Designing a nanobody against an anti-anti-sigma factor

The surface covered by this nanobody consisted of one side of a helix, the loop after it and the neighboring strands of an anti-anti-sigma factor from Lentisphaerota, possibly one domain of a larger protein. All structures here were modeled, and every effect on binding is a prediction drawn from them.

Target sequence: MLLNISITSTGNEIRVKVAEQINFSNAAAFDQELLSVYGDTSKNIILDFTELDYISSAGLRSLIMCSKELAVNNKKLRCVLKKSSKIKNIFYLAGLYSVLNIEEI

Starting nanobody: QVQLQESGGGLVQAGGSLRLSCAASGSISSNYVITWYRQAPGKQREWVATMTPSGSKVYASSVEGRFTLSRDNAKNTVYLQMNSLKPEDTAVYYCNLRNDSDYYWGQGTQVTVSS

Structure prediction before any mutation:
């Protein structure tokens, strides 16, 4: 399954929207897309997972690593989920609520 | 090994336009991240724009709406279209290609915007 990703910039933010799944076959592509935007950019990163139904352990690792890199520069990775999101329990069990700035809508 | 050559810089009046090119030796594969940076004398290098491996394009706030990235895969070239140029855009512009293991830099092209 090809990664369903869209990245846009506006104001002081870069919005990374992922739909469907971050799974075994596309997690490496997701990692590359994320790495492309959290380096030297001067903008804050927002993960829009409102249409994301599944994330693999490799995908979770990419988020944790990105969060650690942003924290070195006093930045925090913001993430948007729906209140009904299927991935909330995975995020909770992986400890992401303690490292990400999660907004439920 | 990939070699990069920037071109298209020059002197232009404020409000003018330039198109920068970054030509690569060999193919630019879809897994490279393409980034433009600029550096004015005495200042730190500043991020300008990035094209991600999926082809998404993101821009610094100072250039948003004025600069546009594009690519021509047949020519192994990435373009930065710069419109509505301002004196504060004056800098040496650098193209960077990177992936998991490699970084490549060009030598830069000077852009000078007079008032």
């Amino acid at each position: 399954m090809l990664l369903n990703i869209s990245i846009t910039s506006t104001g002081n933010e870069i919005r990374v929207k992922v739909a469907e799944q971050i799974n075994f076959s596309n997690a490496a592509a997701f990692d590359q897309e994320l790495l492309s935007v959290y380096g030297d950019t001067s903008k804050n990163i927002i993960l829009d997972f409102t249409e994301l139904d599944y994330i693999s352990s490799a995908g979770l690792r990419s988020l944790i690593m990105c969060s650690k890199e942003l924290a070195v520069n006093n930045k925090k990775l913001r993430c948007v989920l729906k209140k009904s999101s299927k991935i909330k329990n995975i995020f909770y069990l992986a400890g992401l609520y303690s490292v990400l700035n999660i907004e439920e809508i | 090994q990939v070699q990069l050559q920037e071109s298209g810089g020059g002197l232009v009046q404020a409000g003018g336009s330039l198109r920068l090119s970054c030509a690569a030796s060999g193919s630019i594969s879809s897994n490279y991240v393409i980034t433009w940076y600029r550096q004015a004398p005495g200042k730190q290098r500043e991020w300008v724009a990035t094209m991600t491996p999926s082809g998404s394009k993101v821009y610094a706030s100072s250039v948003e709406g004025r600069f546009t990235l594009s690519r021509d895969n047949a020519k192994n070239t990435v373009y930065l279209q710069m419109n509505s140029l301002k004196p504060e855009d004056t800098a040496v512009y650098y193209c960077n290609l990177r992936n998991d293991s490699d970084y490549y830099w060009g030598q830069g092209t000077q852009v000078t915007v007079s008032s």

Numbering runs sequentially along each chain and follows no antibody scheme. At the start, the binder's three variable loops, CDR1 to CDR3, met the target's helix between Gln32 and Ser36. CDR2 also reached the target's strand residues Ile7, Ser9 and Ile14, while the framework covered its loop from Asp40 to Lys43. Each trial changed the best design so far and was compared with it.

Trial 1, D100G+S101N in CDR3, ranked better. The binder's Asp100 had hydrogen-bonded to the target's Gln32, which Gly100 only grazed, and position 101 made no lasting contact either way. The binder's Arg98, however, gained hydrogen bonds to the backbone and side chain of Gln32. Glycine may have let the loop settle differently, though the replacements were not tested separately. Both were carried forward.

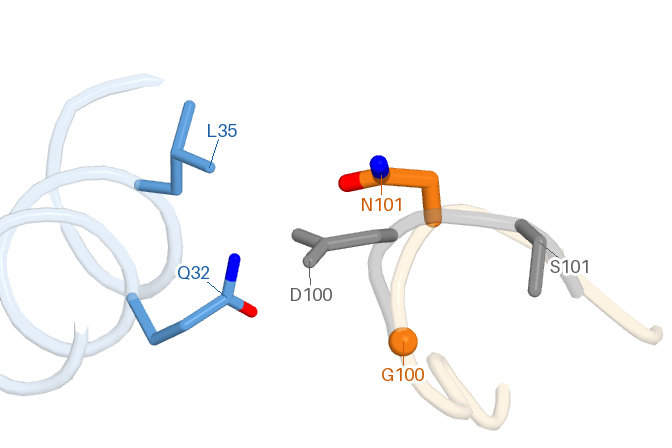
D100G+S101N near the target's Gln32 and Leu35, with old side chains gray, new ones orange and target residues blue. Here and below, any dashes link polar atoms that lie close in one sampled model; the discussion ignores those that don't recur across predictions.

Trial 2, S56R+Y59F in CDR2, made binding far less likely, by the model. The binder's Ser56 had rested against the target's Ile7, and the backbone of Tyr59 had hydrogen-bonded to the target's Ser9 and Lys43. The variant could not be placed reliably. Phenylalanine keeps the same backbone groups, so the long, charged arginine was the likelier cause.

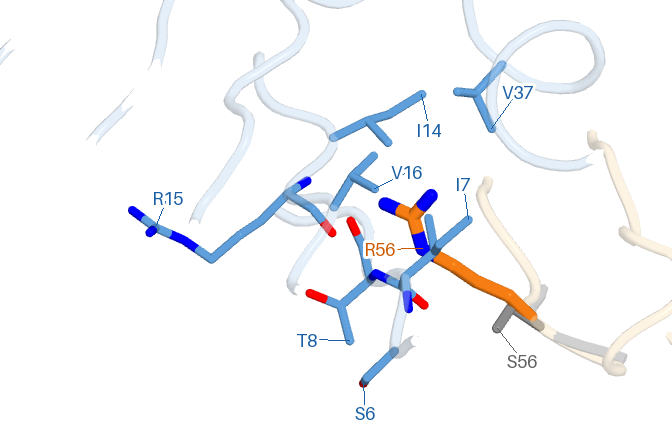
S56R, overlaid on the earlier pose, near the target's Ile7, Ile14 and Val37.

In trial 3, T52H+S54K in CDR2, predicted affinity decreased sharply. The binder's Thr52 and Ser54 had both hydrogen-bonded to the target's Glu33, and Thr52 had also touched its Ser36. No dependable complex emerged. Although lysine complements glutamate in charge, larger side chains probably could not reproduce the close fit of short hydroxyl groups.

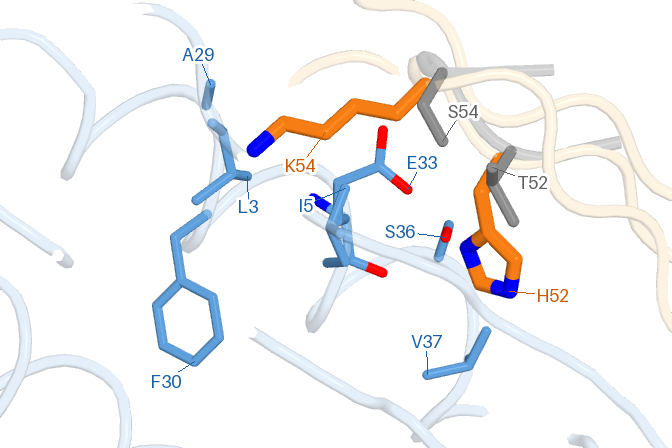
T52H+S54K, overlaid on the earlier pose, near the target's Glu33 and Ser36.

Trial 4, V33I+V58I, was computed to be favorable. In CDR1, Val33 had touched only the target's Ser36, whereas Ile33, one carbon larger, also reached Gln32 and Leu35. In CDR2, Ile58 stayed against the target's Ser9 but lost Ile14. The binder's Asn31 gained a backbone hydrogen bond to Gln32, and its Thr52 and Ser56 gained contacts with the target's Ile7, while its Tyr59, Ser61 and Arg98 each gave up hydrogen bonding at one site. Fuller coverage of the helix plausibly outweighed the losses. Both replacements were kept.

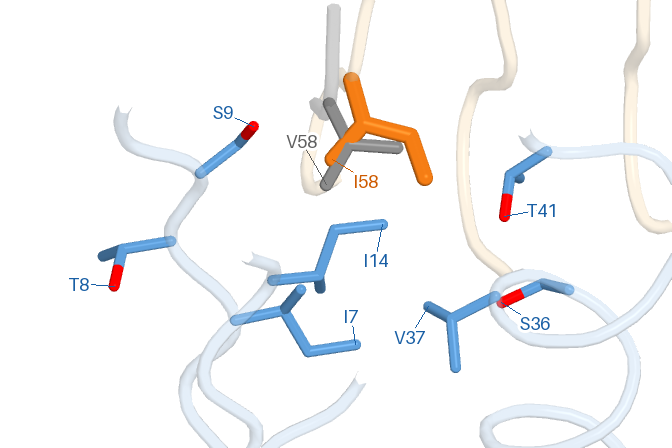
V58I near the target's Ile7, Ser9 and Ile14.

Trial 5, I33Y+S56N, ranked far worse. The binder's Ile33 had lain against the target's helix, and Ser56 had hydrogen-bonded to the backbone of the target's Ile7. The model found no convincing arrangement for the variant. Either enlargement could have crowded the interface.

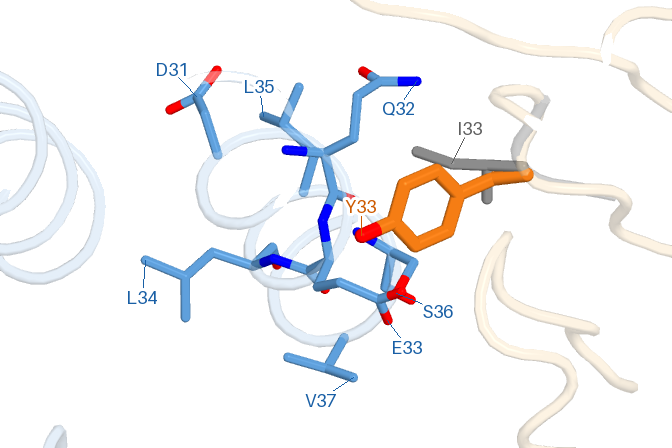
I33Y, overlaid on the earlier pose, near the target's Gln32, Leu35 and Ser36.

In trial 6, I33L+I58Y was expected to hurt greatly. The binder's isoleucines had touched the target's helix and its Ser9, respectively, and without them the docking was uncertain. Leucine matches isoleucine in size but branches farther from the backbone, and tyrosine adds a broad ring, so either shape may have fitted poorly.

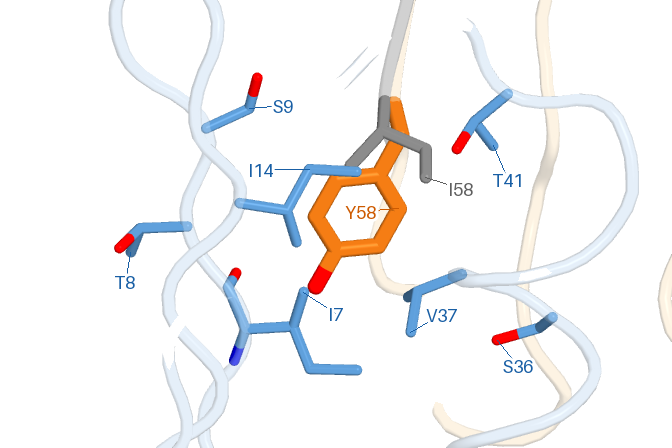
I58Y, overlaid on the earlier pose, near the target's Ser9, Ile14 and Thr41.

With I33V+G100N, in trial 7, predicted affinity fell steeply. The binder's Val33 retained only the target's Ser36. In the best design so far, the binder's Asn99 and the backbone of Gly100 hydrogen-bonded to the target's Gln32. Those bonds vanished, and Asn100 bonded to the target's Asp31 instead. New bonds from the binder's Ser61 and Arg98 apparently did not make up for the looser hold on Gln32.

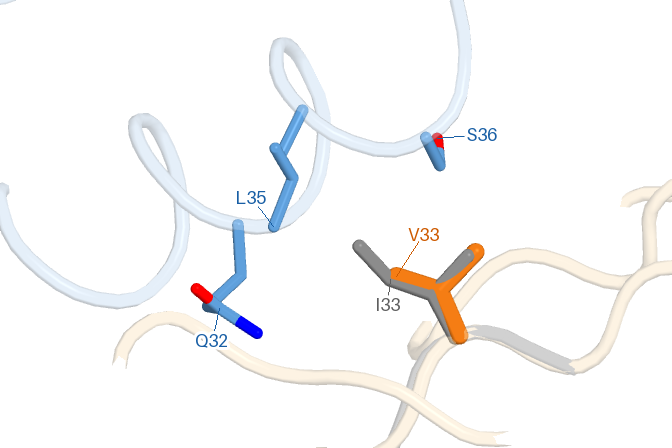
I33V near the target's Gln32, Leu35 and Ser36.

Trial 8, S54H+I58A in CDR2, was computed to be highly unfavorable. The binder's Ser54 had engaged the target's Glu33 through backbone and side chain, and Ile58 had covered the target's Ser9. The variant's position could not be established. Histidine may have disturbed the hydrogen bonding, or alanine may have left a gap over the strand.

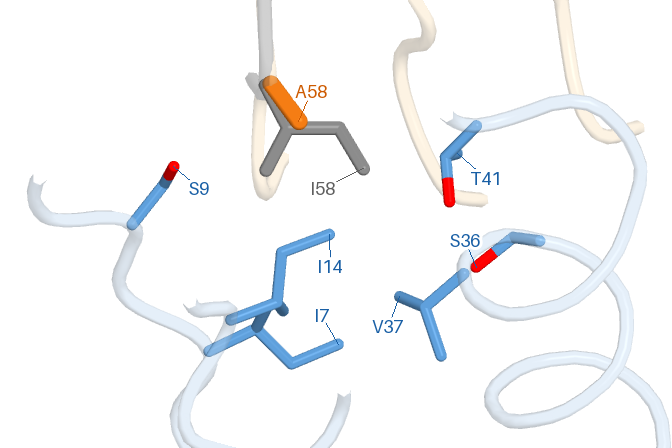
I58A, overlaid on the earlier pose, near the target's Ile7, Ser9 and Ile14.

Trial 9, S56T+G100D, ranked worse. The binder's Thr56 still touched the target's Ile7 but lacked serine's hydrogen bond. Asp100 kept the backbone bond to the target's Gln32, yet put a negative charge near the target's Asp31, and the binder's Ile33 and Asn99 lost their contacts with Gln32. Repulsion between the aspartates was a plausible contributor.

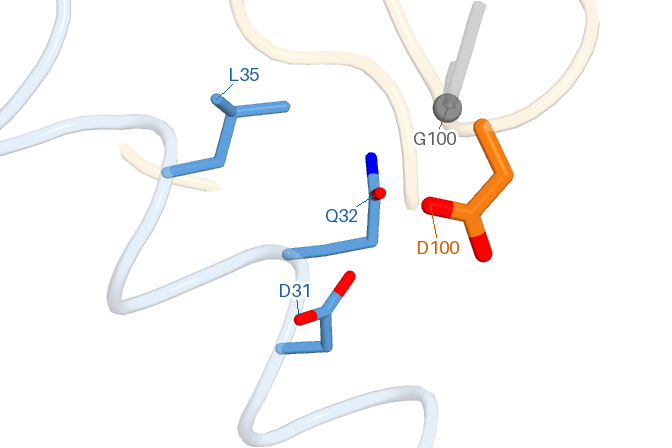
G100D near the target's Asp31, Gln32 and Leu35.

Trial 10, T50N+G100P, left the design much less likely to bind, by the model. In CDR2, Thr50 had merely brushed the target's Ser36, and Asn50 bonded to its backbone. Proline has no backbone NH and stiffens a loop, which could explain why Pro100 lost glycine's bond to the target's Gln32. The binder's Asn31, Ile33 and Asn99 also let go of that residue.

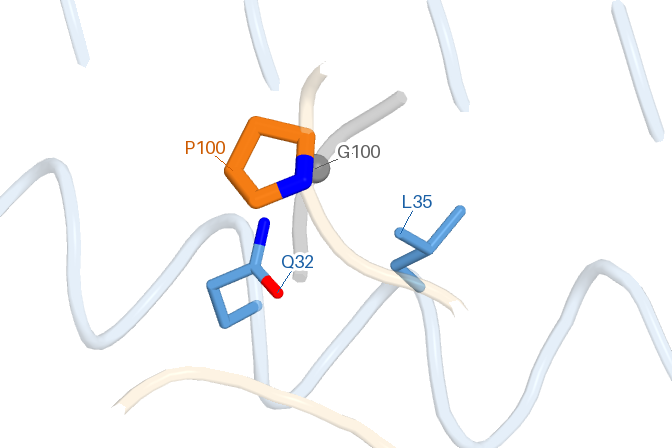
G100P near the target's Gln32 and Leu35.

In trial 11, Y59E+G100D was expected to hurt. The binder's Glu59 kept the backbone bond to the target's Lys43 and added one to Ser9, and the framework gained contacts. Asp100 bonded to the target's Gln32 but again sat near Asp31, while the binder's Asn31 and Ile33 lost Gln32 and its Thr52 lost the target's Ile7. The resemblance to trial 9 suggested that the shared aspartate was costly.

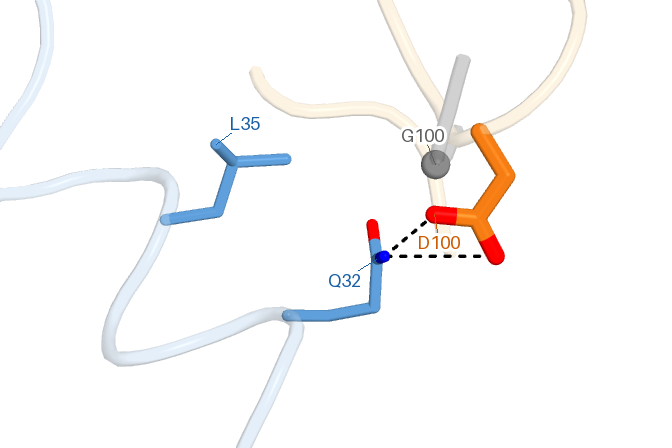
G100D near the target's Gln32 and Leu35.

Trial 12, I33D+Y59L, ranked far worse. The binder's Leu59 preserved the backbone bond to the target's Lys43. Asp33 hydrogen-bonded to the target's Ser36 but no longer covered Gln32 or Leu35, and a short, charged side chain is a poor partner for leucine. The binder's Asn31 also lost its bond to Gln32, and its Thr52 and Ser56 lost contacts with the target's Ile7.

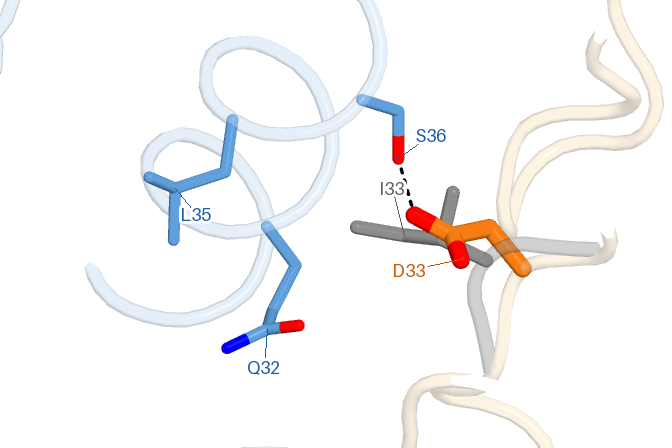
I33D near the target's Gln32, Leu35 and Ser36.

For trial 13, I33R+S54W, predicted affinity dropped greatly. The binder's Ile33 and Ser54 had fitted against the target's helix, with the serine bonded to Glu33. No trustworthy binding geometry was found, perhaps because arginine and tryptophan needed more room than these sites offered.

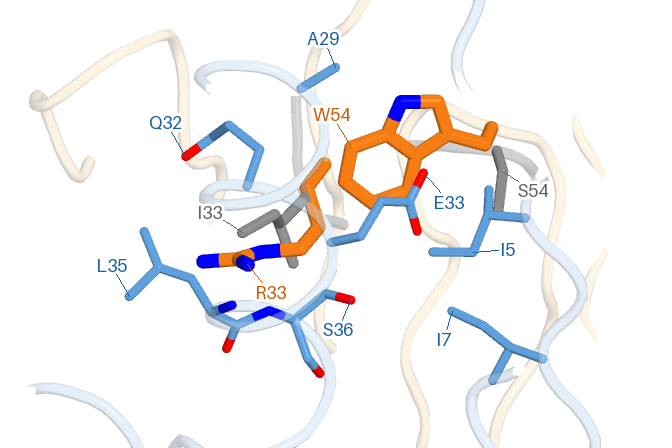
I33R+S54W, overlaid on the earlier pose, near the target's Gln32, Glu33, Leu35 and Ser36.

Trial 14, T52Y+S54Y, was computed to be strongly unfavorable. The hydroxyls of the binder's Thr52 and Ser54 had bonded to the target's Glu33, and the model could not settle on a complex without them. Tyrosine also has a hydroxyl, but probably held it too far from the backbone to serve here.

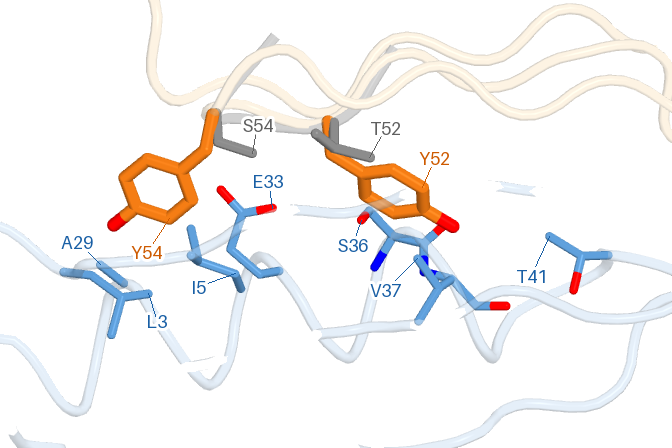
T52Y+S54Y, overlaid on the earlier pose, near the target's Glu33, Ser36 and Val37.

Trial 15, T50S+T52D in CDR2, made binding much less likely, by the model. The binder's Thr50 had made little contact, whereas Thr52 had touched the target's Ile7 and Ser36 and bonded to Glu33. The variant's placement was unresolved. Aspartate would exchange a hydrogen-bond donor for a negative charge beside that glutamate, making it the stronger suspect.

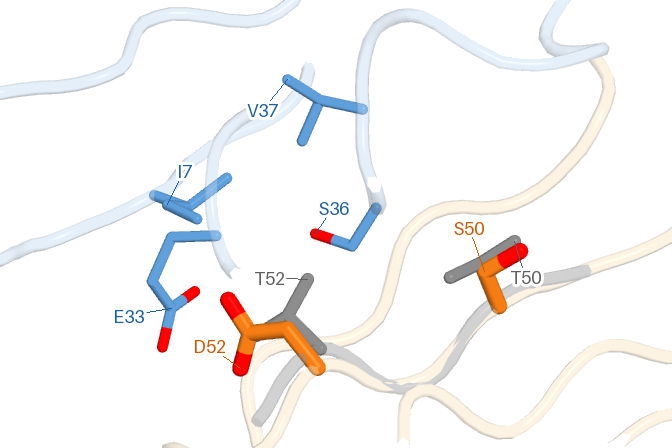
T50S+T52D, overlaid on the earlier pose, near the target's Ile7, Glu33 and Ser36.

In trial 16, I33Q+R98Y ranked worse. The binder's Gln33 touched only the target's Ser36. In CDR3, Arg98 had lain against the target's Leu35, whereas Tyr98 just skimmed Gln32. Both positions thus gave up Leu35, and the binder's Asn31 and Asn99 lost their bonds to Gln32. New bonds to the target's Ser9 and Gly11 seemingly did not compensate.

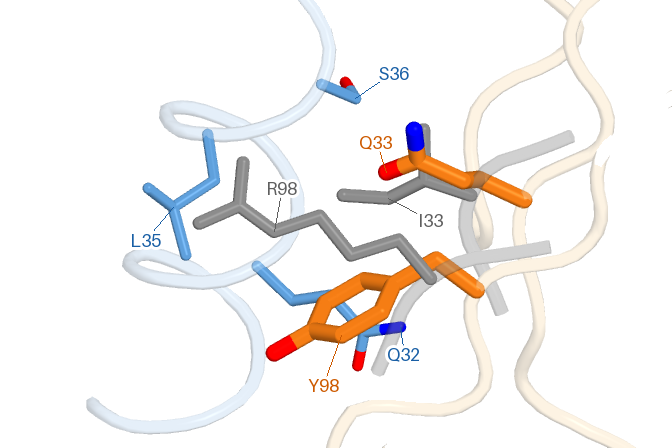
I33Q+R98Y near the target's Gln32, Leu35 and Ser36.

With N31S+S56A, in trial 17, predicted affinity increased. In CDR1, Ser31 kept the backbone bond to the target's Gln32. In CDR2, Ala56 gave up serine's hydrogen bond but stayed against the target's Ile7. A small nonpolar side chain may suit that neighbor, but the contacts did not clearly explain the gain, and neither replacement was tested alone. Both were kept.

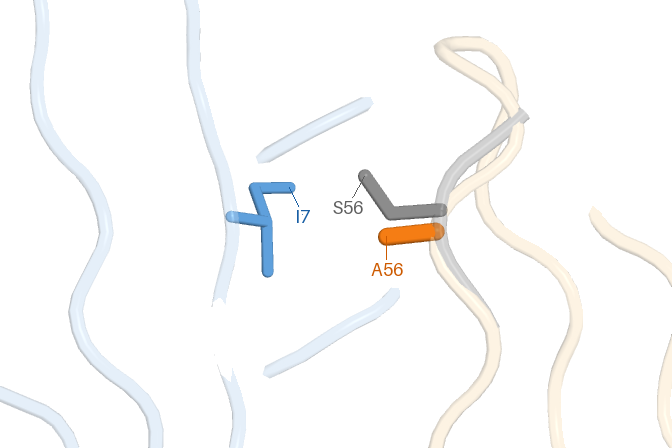
S56A beside the target's Ile7.

That variant was the best design overall. It carried N31S+V33I+S56A+V58I+D100G+S101N, ranked far better than the start and had a confidently predicted interface.

Final nanobody: QVQLQESGGGLVQAGGSLRLSCAASGSISSSYIITWYRQAPGKQREWVATMTPSGAKIYASSVEGRFTLSRDNAKNTVYLQMNSLKPEDTAVYYCNLRNGNDYYWGQGTQVTVSS

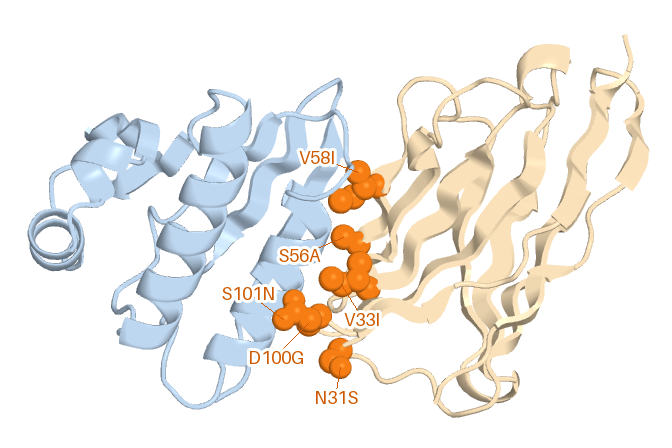
The final complex, with the target pale blue, the binder pale orange and side chains that differ from the start as orange spheres.

Because replacements came in pairs, the preferences at single positions remain inferences. On the target's helix, the predictions favored isoleucine at binder position 33, covering Gln32, Leu35 and Ser36, and short hydroxyl side chains at 52 and 54, bonded to Glu33. The target's Gln32 was also held by the binder's Asn99 and the backbones of Ser31 and Gly100, while Arg98 lay against Leu35.

On the target's strands, the predictions favored a small residue at binder position 56, against Ile7, and isoleucine at 58, which finally touched Ile14 and Lys43. Along the target's loop, the binder's Tyr37 and Trp47 covered Asp40, its Glu64 formed a salt bridge with Lys43, and its Tyr59 contributed through the backbone. Those framework residues were never varied.

The predictions argued against bulky side chains at binder positions 52, 54 and 56, departures from isoleucine at 33, and acidic residues facing the target's Asp31 or Glu33. At binder position 100 they preferred glycine to aspartate, asparagine or proline. Above all, they favored a close fit around the target's Gln32 and Glu33 over extra hydrogen bonds elsewhere.